A phenylalanine, next to last in the chain, offers an aromatic ring at one end of the binding site on this target, a winged helix-turn-helix transcriptional regulator from Cytophagales. The binder is a 70-residue minibinder.

Target sequence: MVYNACGQKEVTTLHHDLPNYMECPAEPILKLISGKWKPQILYLASKGTLRFNSLLRQLPGSNKQSVSAALRELEDAQVLSKKVVQEKPLHIEYTITEKGQSMLSIFRLASSFA

Starting binder: SVRRIIRRFRRRAKKIAKAGDLKAFVALFEKAVNTGKKMSPKDKKAMAKLLMEMIRMFLRMLGLLPPEDQ

Predicted starting complex, target first:
């Protein structure tokens, strides 16, 4: 069992016998990307503008609470940008930011190295 | 040599990070990953340390990690 510099068992959740080459400074990306629904939401956002209701349909097994929490966290990290397109009826869109695109690229590349 | 390769990537990464060029940084990171994939297991371990260092530089560029020399 191998721990990274932050005492996390990231290797044991993916591959039991592989050493973890990721250090603590990388944790914000891993935590942001590895949370429930966040990698899927970020991937879908990289392909186009998201609406909440469409997102629920694209994520089988998801629910309103978990998807809303993931969207909030990604917005707070400035990975997604929220836009209220109109209020009556309410229409909110989410768009991936340049920061979000860069983070997704780095995460995918780092994951491919292992 | 692998040590020379790593030193060159580190130097370029620092220059790009200082310039704030996110696209160039991602492109360099991709090159570093691809270069390391072809290395022996021992050399891959050294490259992994470089990649982790580059991820720290990346996080500082995004404002997600404080500067090293505050």

The binder's second and third helices face target residues that include Ile29, Ile106, Leu109 and that phenylalanine, Phe113. All structures and outcomes here are computed, and none has been measured. Each step replaces binder residues and is compared with the reference, the best design up to that point.

What happens with Leu22→Ile, Lys44→Met, Ala48→Phe and Phe58→Tyr? The set is expected to hurt. Tyr58 adds hydrogen bonds to target Ser102 and Met103, and Met44 and Phe48 lie against target Phe113. However, Ile22 gives up target Glu98, and binder Val26 loses target Ser102. The new contacts evidently do not ensure a gain, and the starting design remains the reference.

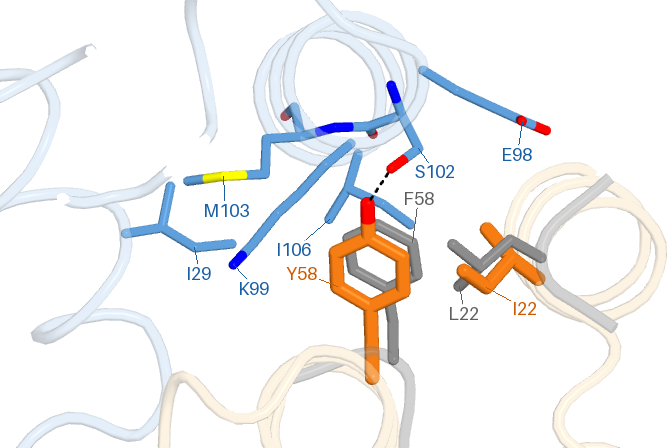
Phe58→Tyr and Leu22→Ile near target Glu98, Ser102 and Met103, with old side chains gray, new ones orange and target residues blue. Here and below, any dashes link polar atoms that lie close in one sampled model; the text goes by what most predictions agree on, which may be fewer bonds.

How do Ala48→Tyr and Leu51→Gly fare? They are computed to be unfavorable. Tyr48, though larger, still only grazes target Phe113, while Gly51 and binder Lys44 lose that ring as the binder shifts. Glycine probably leaves a hollow and may loosen the third helix.

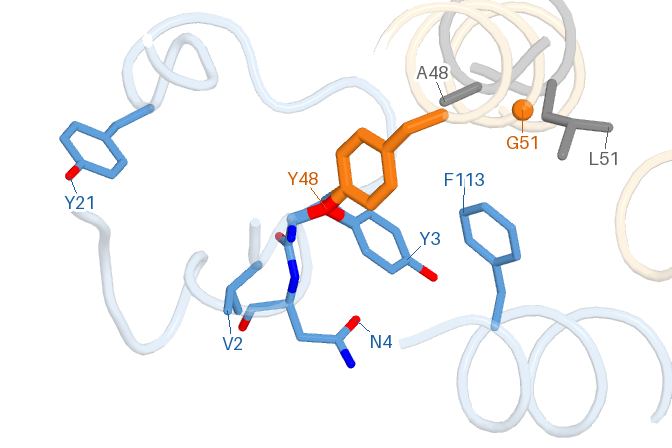
Ala48→Tyr and Leu51→Gly with target Tyr21 and Phe113.

What follows from Leu22→Arg, Phe29→Gln, Glu30→Gly and Leu65→Val? The combination is predicted to be severely damaging, and the binder cannot be placed reliably. In the reference, Phe29 covers target Ile106, Leu109 and Ala110, and Glu30 also touches that leucine. Stripping cover from this nonpolar patch is a plausible cause, though no replacement is isolated.

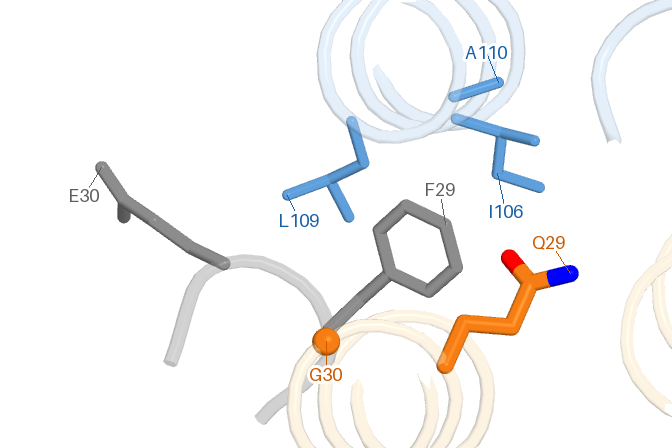
Phe29→Gln and Glu30→Gly with target Ile106, Leu109 and Ala110.

What do Leu22→Gln and Ile55→Thr do? They are expected to help, and this design becomes the reference. Position 22 trades contact with target Glu98 for a hydrogen bond to target Ser102. Thr55 leaves target Ile106 but keeps Ile29, meets Pro28 and hydrogen-bonds to the backbone of Pro25. Binder Ala48 also settles against target Met22, Glu23 and Phe113. Threonine may fit because it offers a hydroxyl for the backbone and a methyl for nonpolar neighbors, but the credit belongs to the pair.

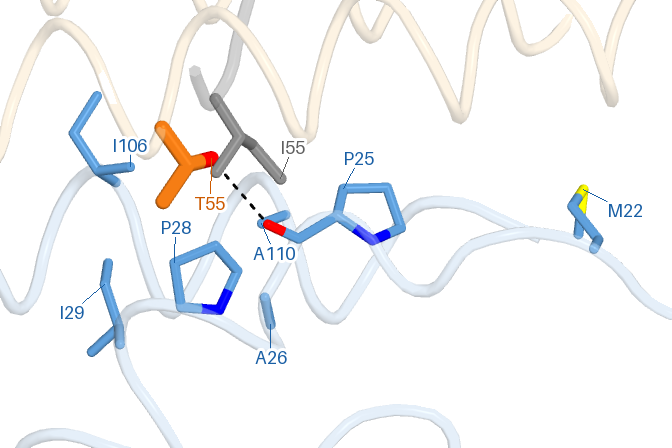
Ile55→Thr with target Pro25, Pro28, Ile29 and Ile106.

What comes of Lys37→Tyr and Leu59→Ala? These are expected to hurt badly. Lys37 hydrogen-bonds to target Ser112 and lies along Phe113, whereas tyrosine merely brushes the ring. Alanine is too short to cover target Pro28 and Ile29 as Leu59 does. Both helices lose contacts, so either replacement could be responsible.

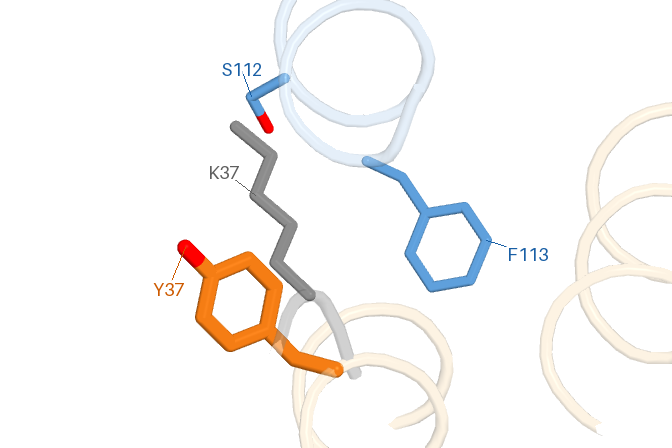
Lys37→Tyr with target Ser112 and Phe113.

How does the binder respond to Phe29→Ala, Lys45→Ser, Ala48→Trp and Lys49→Ser? The result is computed to be highly unfavorable. Ala29 keeps target Ile106 but loses Leu109 and Ala110, and the serines let go of target Met22 and Glu23. Trp48 reaches target Phe113 and Ala114, but the binder moves, breaking the hydrogen bonds from its Gln22 and Lys37. Bulk added in one place apparently cannot replace a ring removed elsewhere.

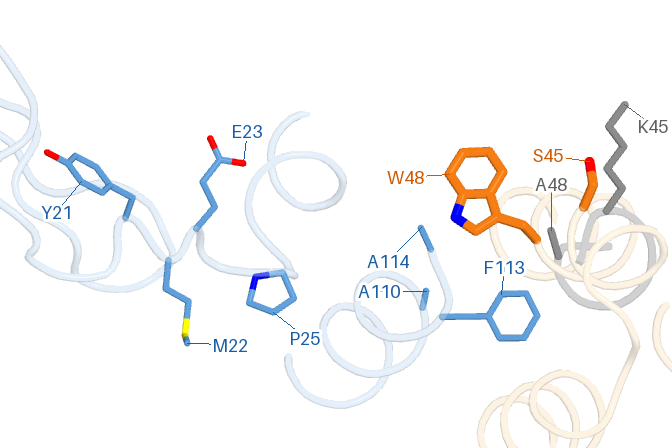
Ala48→Trp and Lys45→Ser with target Met22, Glu23, Phe113 and Ala114.

Where do Lys45→Arg and Leu59→Ile lead? Both together are predicted to be tolerated, without displacing the reference. Arg45 touches target Tyr21 instead of Met22, while Ile59 retains target Pro28 and Ile29 and adds Leu32. Each preserves its chemical class, which likely explains the even result.

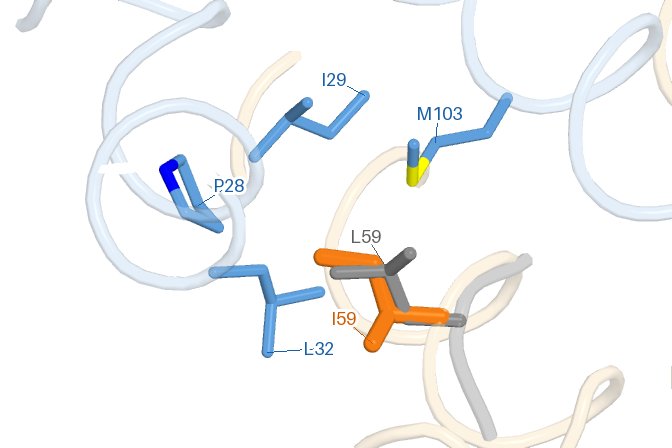
Leu59→Ile with target Pro28, Ile29 and Leu32.

What about Val33→Ile, Gly36→Tyr, Lys37→Tyr and Thr55→Phe? This step is predicted to be very damaging, with no dependable binding arrangement. In the reference, positions 33, 36 and 37 gather near target Phe113, and Thr55 bonds to the backbone of target Pro25. Larger side chains may crowd both spots, and phenylalanine cannot supply that hydrogen bond.

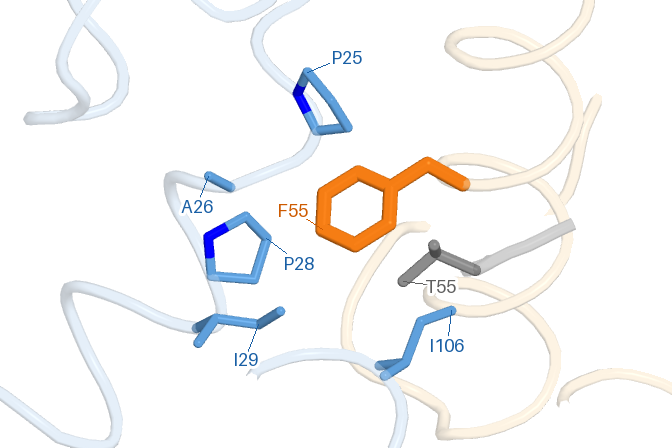
Thr55→Phe with target Pro25, Pro28 and Ile29.

What is the effect of Lys44→Gln and Leu59→Phe? It is computed to be strongly unfavorable. Gln44 still rests on target Phe113, but Phe59 keeps only Ile29 and loses Pro28. Binder Ala48 and Lys49 also come away from the target's Met22–Glu23 loop. Alongside the alanine and isoleucine variants, this suggests that position 59 needs a medium-sized aliphatic side chain, although none was tried alone.

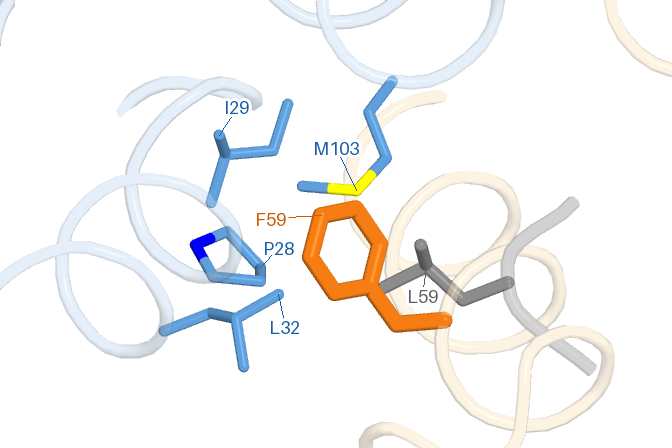
Leu59→Phe with target Pro28 and Ile29.

How do Ala24→Lys, Phe25→Tyr, Met52→Ser and Leu62→Glu turn out? They are predicted to be advantageous, and all four enter the new reference. Met52 lies across target Glu23, Cys24 and Pro28, whereas Ser52 touches only the glutamate and hydrogen-bonds to it. Glu62 retains the packing and backbone hydrogen bond with target Lys99, whose positive charge may suit an acidic neighbor. Binder Leu59 gains target Leu32. Lys24 makes no lasting contact and Tyr25 still just skims target Ile106, so contacts reveal little about their share.

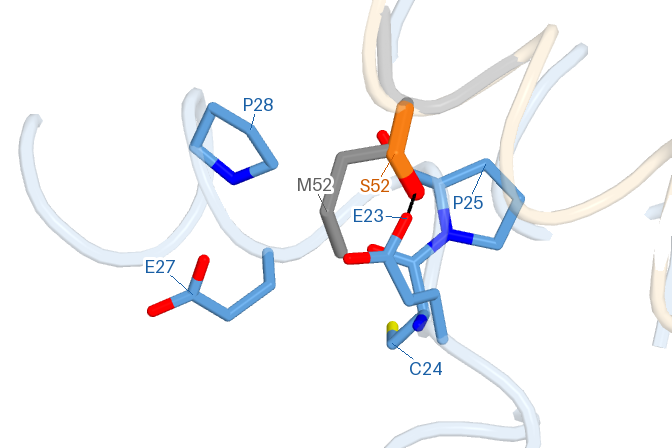
Met52→Ser with target Glu23, Cys24 and Pro28.

What results from Val26→Ala, Val33→Pro, Lys44→Leu and Met47→Ile? The group is expected to hurt greatly, leaving the binder's position uncertain. In the reference, Val26 touches target Ser102, Ser105 and Ile106, and Val33 spans target Leu109 and Phe113. Alanine offers less surface, and proline, which lacks a backbone amide hydrogen, probably disrupts the second helix.

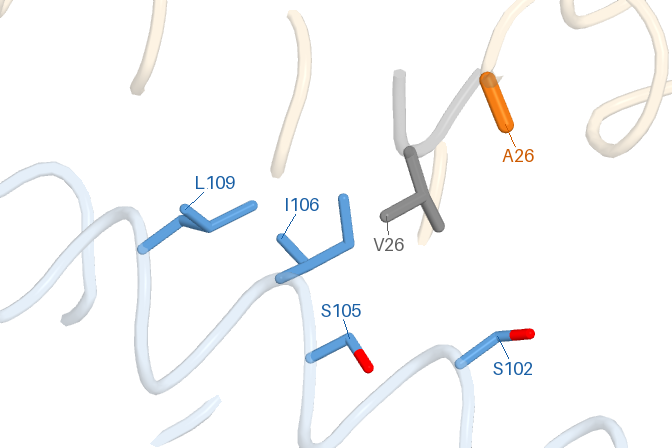
Val26→Ala with target Ser102, Ser105 and Ile106, the variant laid onto the earlier design's pose.

How about Val33→Ala and Glu62→Asn? The pair is computed to be neutral, so the reference stands. Ala33 loses target Leu109 and hardly reaches Phe113, while Asn62 stays against target Lys99 without the backbone hydrogen bond. Binder Gln22 and Lys37 lose their hydrogen bonds too. Compensation may come from a new salt bridge between binder Arg56 and target Glu23, and from binder Tyr25 and Leu64 meeting target Ile106 and Leu32, respectively. None of the lost bonds appears indispensable.

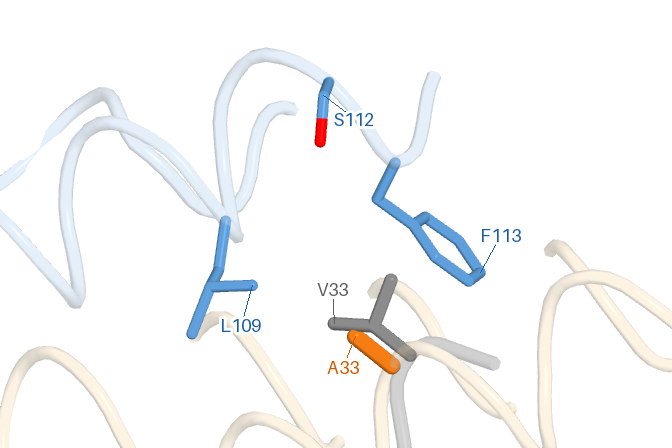
Val33→Ala with target Leu109 and Phe113.

What do Phe29→Leu, Val33→Leu, Lys37→Val and Lys49→Asn bring? They are predicted to be heavily damaging. Leu33 keeps valine's partners, but Leu29 no longer reaches target Ala110. Val37 loses target Ser112 and most of its contact with Phe113, and Asn49 leaves target Glu23. Binder Phe58 also loses target Met103. Hydrophobic character alone seems insufficient here, and reach and shape probably matter too.

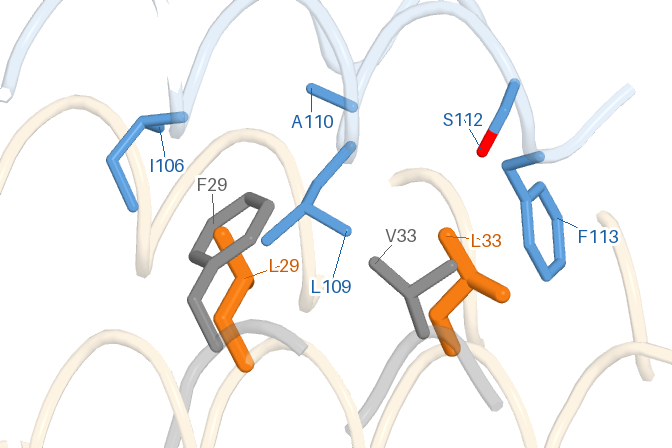
Phe29→Leu and Val33→Leu with target Ile106, Leu109, Ala110 and Phe113.

What happens after Lys44→Ser and Lys49→Ala? The step is predicted to be tolerated, and the reference is unchanged. The lysines lie against target Phe113 and Glu23, respectively, which the shorter side chains only brush. These contacts therefore look peripheral, suggesting that earlier setbacks involving either position arose mainly from the accompanying replacements.

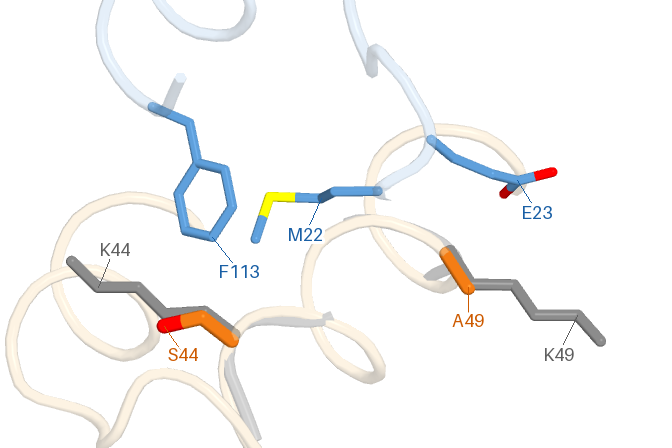
Lys44→Ser and Lys49→Ala with target Met22, Glu23 and Phe113.

How does the design fare with Gln22→Leu, Thr55→Ile, Glu62→Leu and Leu64→Phe? This set is computed to be unfavorable. Leu22 and Ile55 pack more widely but forfeit the hydrogen bonds to target Ser102 and the Pro25 backbone. Leu62 keeps its hold on target Lys99, while Phe64 stays on target Ala77 and exchanges Lys99 for Leu32 and Met103. Three of these restore starting residues, supporting a preference for polar groups among those positions, though Phe64 may contribute.

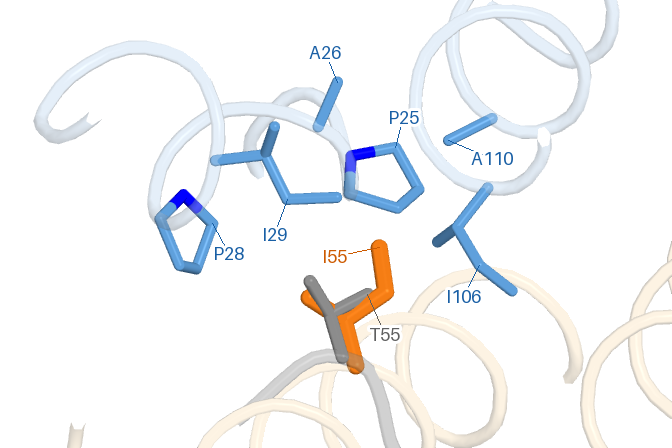
Thr55→Ile with target Pro25, Pro28, Ile29 and Ile106.

What is the outcome of Leu51→Ile and Thr55→Ser? They are expected to hurt. Ile51 keeps target Pro25 and Phe113, and Ser55 preserves the backbone hydrogen bond but loses target Ile29. Binder Leu64 takes over target Leu32 from Leu59. Threonine's methyl may thus matter alongside its hydroxyl, although isoleucine's different branching at position 51 could also carry a cost.

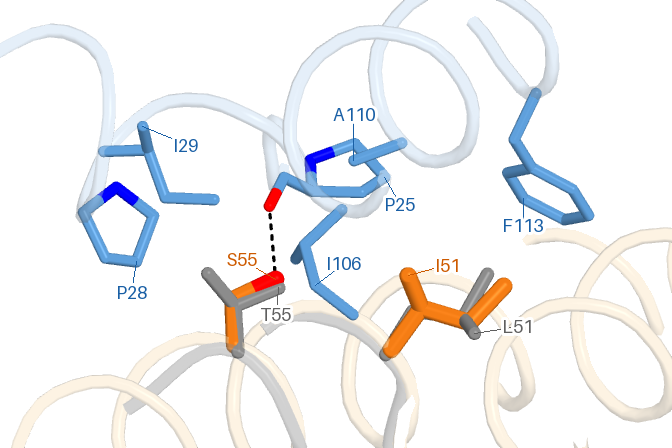
Thr55→Ser and Leu51→Ile with target Pro25, Pro28, Ile29 and Phe113.

Which design is best overall? It carries Leu22→Gln and Ile55→Thr together with Ala24→Lys, Phe25→Tyr, Met52→Ser and Leu62→Glu. It is predicted to be far better than the start, with a confidently modelled interface.

Final binder: SVRRIIRRFRRRAKKIAKAGDQKKYVALFEKAVNTGKKMSPKDKKAMAKLLSEMTRMFLRMEGLLPPEDQ

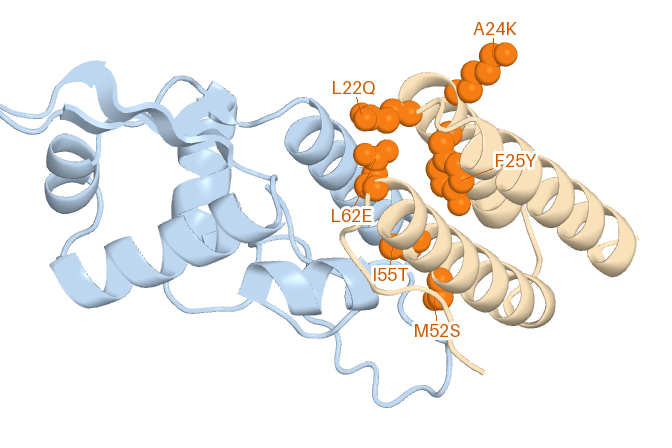
The whole final complex, with the target pale blue, the binder pale orange and side chains that differ from the start as orange spheres.

What does this target want from a binder? The predictions favor a nonpolar center, with binder Val26, Phe29 and Phe58 around target Ile106, Leu51 between target Pro25 and Phe113, and leucine or isoleucine at 59 against target Pro28 and Ile29. Around it they favor well-placed polar side chains: Gln22 by target Ser102, Lys37 by Ser112, Ser52 by Glu23 and Glu62 by Lys99. At 55 they favor threonine, which combines a hydrogen bond with packing. Binder positions 44, 45 and 49 are more forgiving, and 33 accepts alanine when Asn62 accompanies it.

Since replacements came in groups, the cautions are inferences. The predictions argue against shrinking binder Phe29, replacing Lys37 with tyrosine or valine, putting aromatic rings at 48, 55 or 59, shortening 59 to alanine, and introducing glycine or proline into the contacting helices.